Researcher: This site asks a binder to satisfy the backbone hydrogen bonds of exposed strands while covering aromatic and aliphatic side chains that lie among charged ones. The target is a replication-relaxation family protein from Bacillaceae.

Its sequence is: MNLSERQERILLSLKKLDFLNRDQLSTIHRLGTKRNTNRVIKDLSTYLSSFREDDKSTIYFLNKEGREYVNSNKERKKNKFVNHVIMRNDFYIHAKFPHDWRNEMKITDSEETVICDAWFKSDGKYHFLEVDSL

The starting minibinder is: MAEYEVILYRYRKGAKASDPPAEEIVYEFATESEALRQVIKDLKDEDRIFGVGYIVIRAKDGSEPDNEALITDAKLEN

In silico complex, binder last:
């Protein structure tokens, strides 16, 4: 199966970010109109699963075939934390897609350990994010 | 003189990432270890009004913090 570079970038973004809604995919990948975004996503339907929460935008994630294409072992399912992930990913977009972005990073000093939702390094600064959607 | 800043931005629940934060608190520390301890404290702090904590640590001279080894992937120990 030969996917285009843009199609591969979309699957890789879902490997990195777990769950993305339509607007987030459109923004990250510069897909433009809603119609074109829906068409691009539909063309990837072999690799994606989706669900809709309330009357909001559809949320997409990698299915088994998508995971195999990008060598991801992380199985993802709809659960109560999806909105937490969507909020986290809004900050990824606002930060202008940092290359160093990592999810669920452990921070340790001599006495304590904590896991933050995301971390990235940019312009000589360390950035830490904690989201509480509840 | 303090060598490190920790900047805490807090957002109200329902705020967008593009909205200005509801609160900005700046701390100064002489050492990176003290700055990191404040980051850990802020990450553990829960508040029913705020839905997002966003924290920045920087050296005041513009150099990069030197404790990357203390920040690891929670799923995999590096």
């Amino acid at each position: 199966m030969n996917l285009s570079e843009r199609q591969e970038r979309i699957l890789l973004s879902l490997k990195k970010l777990d769950f993305l809604n339509r607007d987030q995919l459109s923004t990250i990948h510069r897909l433009g109109t809603k119609r074109n975004t829906n068409r691009v996503i539909k063309d990837l339907s072999t690799y994606l699963s989706s669900f809709r929460e309330d009357d909001k935008s559809t949320i997409y994630f990698l299915n088994k075939e998508g995971r195999e294409y990008v060598n991801s072992n992380k199985e993802r399912k709809k659960n109560k934390f999806v909105n937490h992930v969507i909020m986290r990913n809004d900050f990824y977009i606002h930060a202008k897609f940092p290359h160093d972005w990592r999810n669920e990073m452990k921070i340790t000093d001599s006495e304590e350990t904590v896991i933050c939702d995301a971390w990235f390094k940019s312009d000589g600064k360390y950035h830490f994010l904690e989201v509480d959607s509840l | 003189m303090a060598e490190y800043e920790v900047i805490l931005y807090r957002y109200r629940k329902g705020a967008k990432a593009s909205d200005p934060p509801a609160e900005e608190i700046v701390y100064e520390f002489a050492t990176e270890s003290e700055a990191l301890r404040q980051v850990i404290k802020d990450l553990k702090d829960e508040d029913r009004i705020f839905g997002v904590g966003y924290i920045v640590i920087r050296a005041k001279d513009g150099s990069e913090p030197d404790n990357e080894a203390l920040i690891t992937d929670a799923k995999l120990e590096n």

How do they meet?

Modeller: Binder strand 3 pairs with the target from Y126 to D132, strand 4 pairs around target K106, and helix 1 covers target I107, V114 and F128. These structures, and whether a swap helps, hurts or leaves binding alone, are computed rather than measured. Each mutant is built on and compared with the current lead, initially the starting design.

Researcher: Take A17P with G53N. Binder A17, in a loop, rests against target D90, F91 and H94, while G53 in strand 3 pairs with the backbone of target E130.

Modeller: This mutant ranks higher and becomes the current lead. Both positions keep their partners, and binder I55 gains contact with target F128. Proline may stiffen the loop, and replacing glycine may steady the strand, but neither swap can be credited alone.

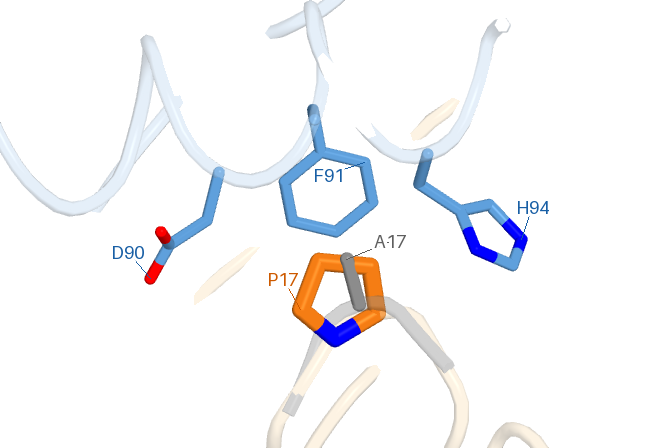
A17P is shown with the old side chain in gray, the new one in orange, and target D90, F91 and H94 in blue. Only one of the repeated predictions is pictured each time, with dashes for its possible hydrogen bonds; the discussion ignores those that don't recur across predictions.

Researcher: Binder N53 now makes that backbone bond to target E130. What does N53H do?

Modeller: Predicted binding is about the same, so asparagine stays. Histidine keeps the bond, probably because it depends only on the main chain, though binder Y54 loses contact with target L129.

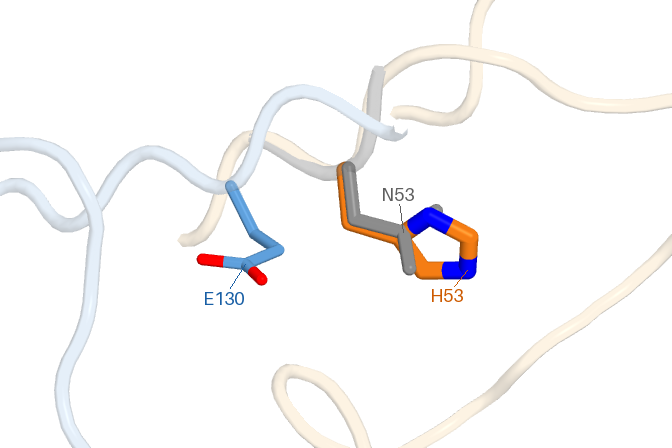
N53H is shown beside target E130.

Researcher: Binder I55, in strand 3, meets target F128 through both backbone and side chain. How does I55L fare?

Modeller: It ranks level with the current lead and is set aside. Leucine keeps both interactions, suggesting that either isomer fits. Binder Y54 again loses touch with target L129.

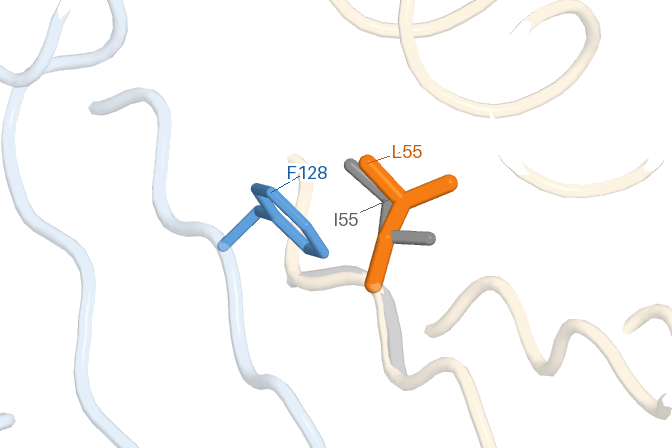
I55L is shown beside target F128.

Researcher: What about P17Y with Y54L? Binder P17 touches target D90, F91 and H94; Y54, in strand 3, hydrogen-bonds to target H127 and lies against it and L129.

Modeller: The ranking hardly moves, and neither is kept. Y17 adds a hydrogen bond to the backbone of target M87, while L54 gives up its hydrogen bond but reaches target F91 and F120. Binder Y11 and V52 lose contact with F91, so gains and losses may cancel.

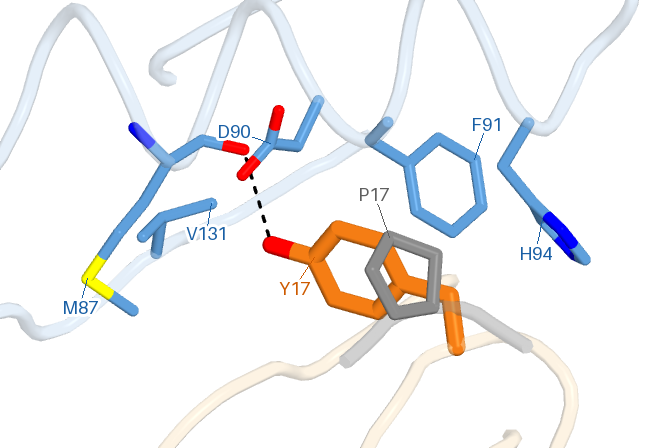
P17Y is shown with target M87, D90, F91, H94 and V131.

Researcher: Consider the loop swaps A74M and E77D. Binder A74 pairs with the backbone of target E104 and touches K106 and I115; binder E77 forms a salt bridge with that lysine.

Modeller: They leave predicted binding much as it is and are dropped. The backbone bond and salt bridge disappear, with D77 only grazing target K15. A new salt bridge from binder D73 to target R102 may compensate.

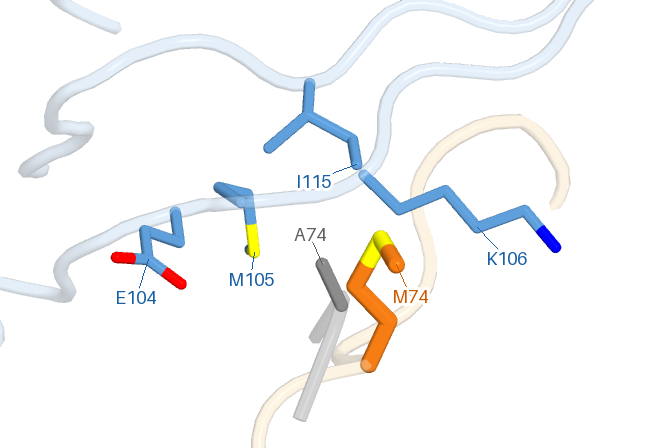
A74M is shown with target E104, M105, K106 and I115.

Researcher: And K16I, at a binder loop position with no consistent target contact?

Modeller: It ranks about the same, so lysine remains. Isoleucine finds no lasting partner either, so the added hydrophobic surface probably has nothing to cover.

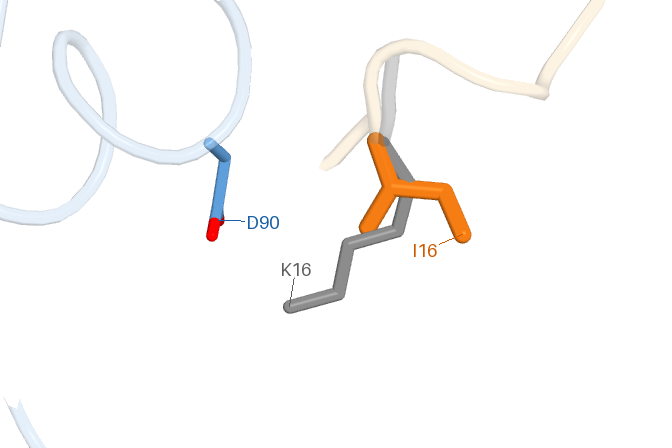
K16I is shown with target D90.

Researcher: Binder I57, in strand 3, pairs with the backbone of target Y126 and touches F128. What happens with I57L?

Modeller: The swap is predicted to boost binding and joins the current lead. Leucine keeps the backbone bond and touches both rings, while binder I71 gains contact with target I107. Moving the side-chain branch away from the backbone may let this region settle better.

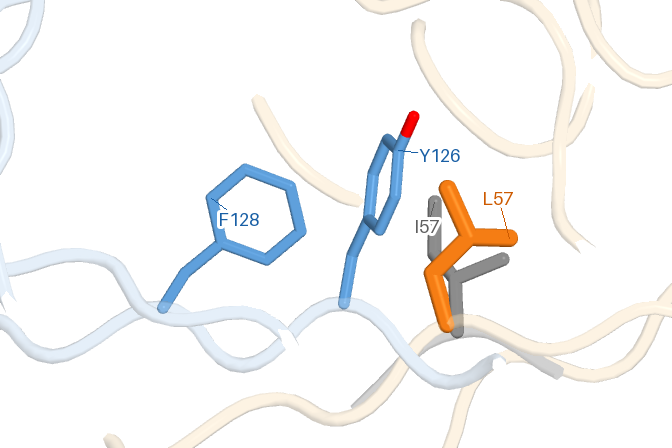
I57L is shown with target Y126 and F128.

Researcher: Binder loop residue N67 only brushes target Y126. How about N67V?

Modeller: That ranks higher and is carried forward. Valine sits against Y126, and binder E64 gains packing and a hydrogen bond with the same tyrosine. A nonpolar neighbour plausibly suits the ring better than an amide does. Binder L57 loses its side-chain contacts with both rings, however, so the packing is partly redistributed.

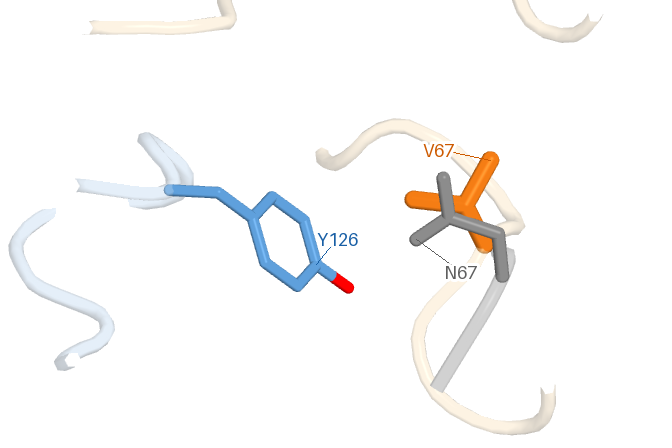
N67V is shown beside target Y126.

Researcher: Y54F removes the hydroxyl from the binder tyrosine that hydrogen-bonds to target H127 and touches H127 and L129. What follows?

Modeller: Little changes in predicted binding, and tyrosine stays. Phenylalanine loses the bond, keeps the packing and adds target F120. The hydroxyl seems dispensable, or the extra contact offsets its loss.

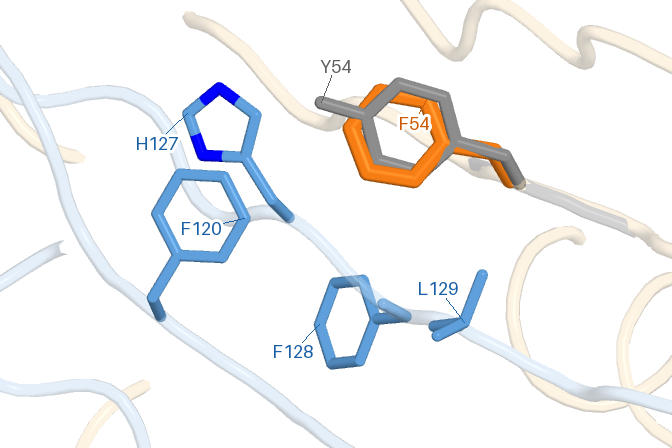
Y54F is shown with target F120, H127, F128 and L129.

Researcher: Binder Y11, in strand 1, leans on target F91. What does Y11W give?

Modeller: A similar ranking, so the current lead stands. Tryptophan touches the same phenylalanine, and its larger ring apparently finds nothing more to use.

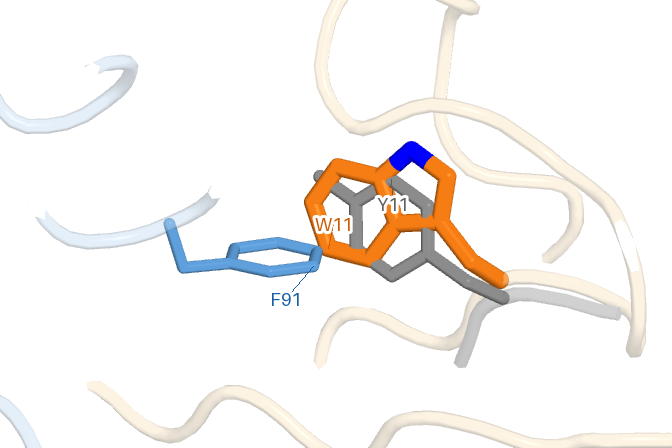
Y11W is shown beside target F91.

Researcher: Take L36E with V56I. Binder L36, in helix 1, contacts target I107; V56, in strand 3, contacts target K125 and H127.

Modeller: Together they are predicted to diminish binding, and both are dropped. E36 has no stable target contact, whereas I56 keeps its partners. Binder E68 and I71 also come away from target Y126. Placing a carboxylate beside hydrophobic I107 is the likelier cause, though neither swap is seen alone.

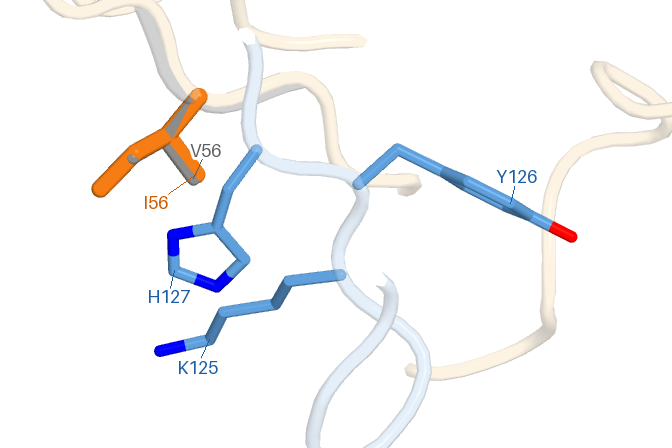
V56I is shown with target K125, Y126 and H127.

Researcher: Binder K44, also in helix 1, forms a salt bridge with target E112 and touches V114. What about K44M?

Modeller: It ranks alongside the current lead and is not adopted. Methionine loses the salt bridge but still touches V114, suggesting that the charge pair adds little overall.

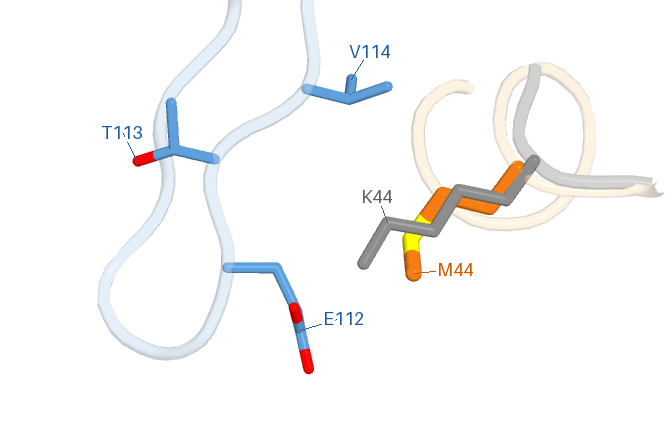
K44M is shown with target E112, T113 and V114.

Researcher: I55V shortens the binder residue that pairs with and rests on target F128. How does that compare?

Modeller: Predicted binding holds steady, and isoleucine stays. Valine preserves both interactions, while binder K44 gains a bond to the backbone of target T113 and binder E68 reaches target W119. Taken with leucine, this suggests some latitude in aliphatic shape.

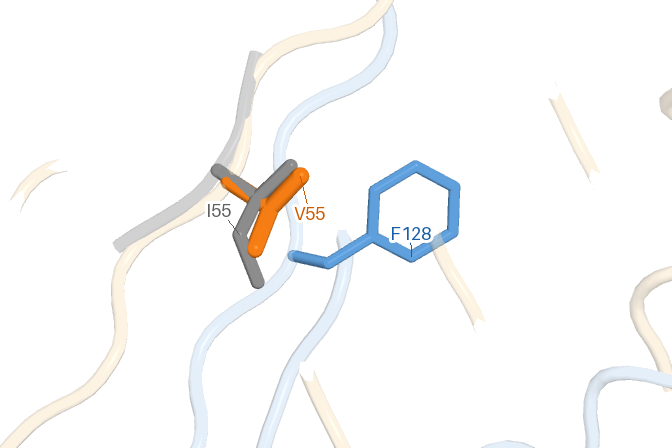
I55V is shown beside target F128.

Researcher: Suppose Y11W comes with K13R. Binder Y11 touches target F91, and loop residue K13 scarcely reaches target D132.

Modeller: The mutant ranks about the same and is set aside. W11 stays on F91, while R13 forms a salt bridge with D132 and contacts target L134. The added contacts do not explain the unchanged ranking.

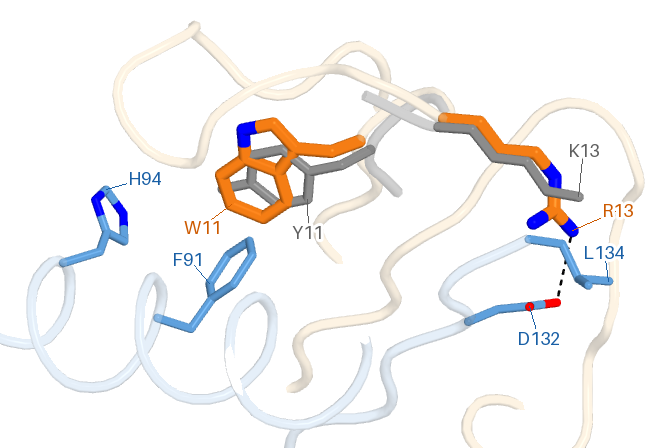
K13R and Y11W are shown with target F91, H94, D132 and L134.

Researcher: And Y54F with N78Q? Binder Y54 bonds to target H127 and touches it and L129; the binder's terminal N78 bonds through its backbone to target S72.

Modeller: There is no clear shift in predicted binding, so neither is kept. F54 again trades its hydrogen bond for contact with target F120. Q78 loses its bond and only skims target N71 and N73, while binder K13 gains one to the backbone of target L134. These exchanges may balance.

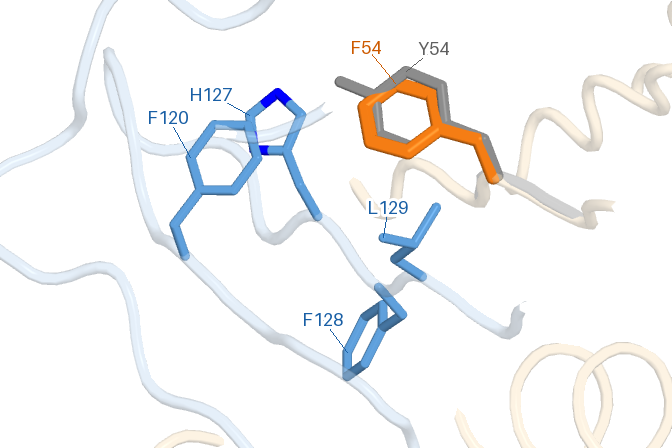
Y54F is shown among target F120, H127, F128 and L129.

Researcher: Consider L57H with E64K. Binder L57 pairs with the backbone of target Y126. Binder loop residue E64 touches target K121, G124 and Y126, with a salt bridge to the lysine and a hydrogen bond to the tyrosine.

Modeller: This mutant ranks lower and is discarded. H57 keeps the backbone bond, but K64 retains only a glancing contact with Y126, and binder I71 loses that ring. Reversing the charge near target K121 is a plausible cause, although the more polar histidine may contribute too.

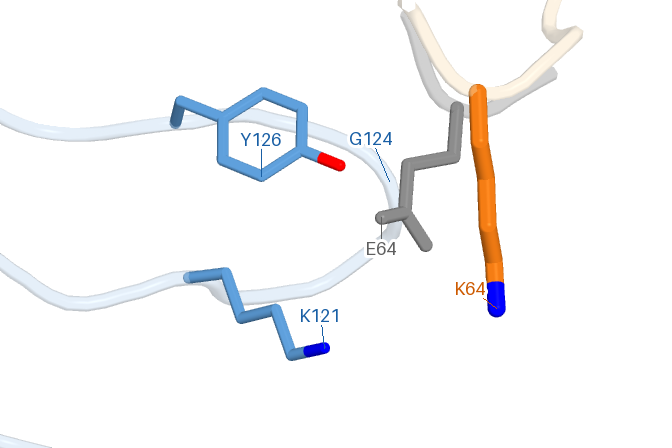
E64K is shown with target K121, G124 and Y126.

Researcher: Which design comes out best overall?

Modeller: The one carrying A17P, G53N, I57L and N67V. It ranks far higher than the start, and its interface is predicted with confidence.

Its sequence is: MAEYEVILYRYRKGAKPSDPPAEEIVYEFATESEALRQVIKDLKDEDRIFGVNYIVLRAKDGSEPDVEALITDAKLEN

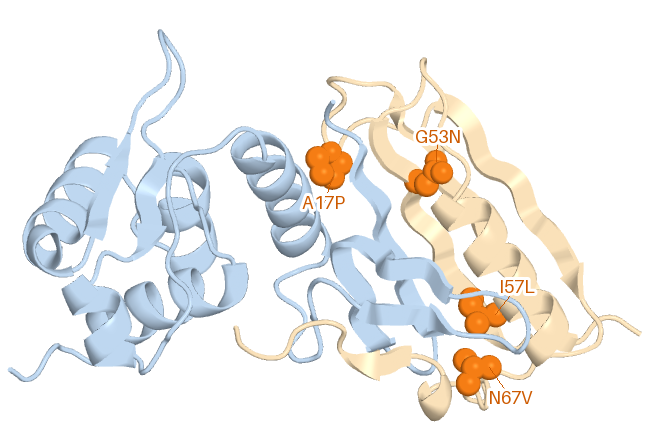
The final complex is shown with the target in pale blue, the binder in pale orange, and side chains that differ from the start as orange spheres.

Researcher: So what does this target want from a binder?

Modeller: The predictions favor paired strands surrounded by fitted nonpolar side chains. Binder positions 51, 53, 55 and 57 bond to the backbones of target D132, E130, F128 and Y126, while binder 70, 72 and 74 pair with target T108, K106 and E104. Near target Y126, they favor leucine at binder 57 and valine at 67, with I71 alongside and E64 facing target K121. Proline at binder 17 and asparagine at 53 are favored as a pair. On binder helix 1, L36, V39, I40 and L43 cover the patch formed by target I107, V114 and F128.

Other binder positions look permissive: 55 accepts isoleucine, leucine or valine, 11 and 54 accept another aromatic ring, and 44 accepts methionine. Extra bulk or an added salt bridge does not reliably boost predicted binding. The predictions argue against a charge at binder 36, and against a positive residue at 64 with a polar one at 57, though both cautions rest on paired swaps.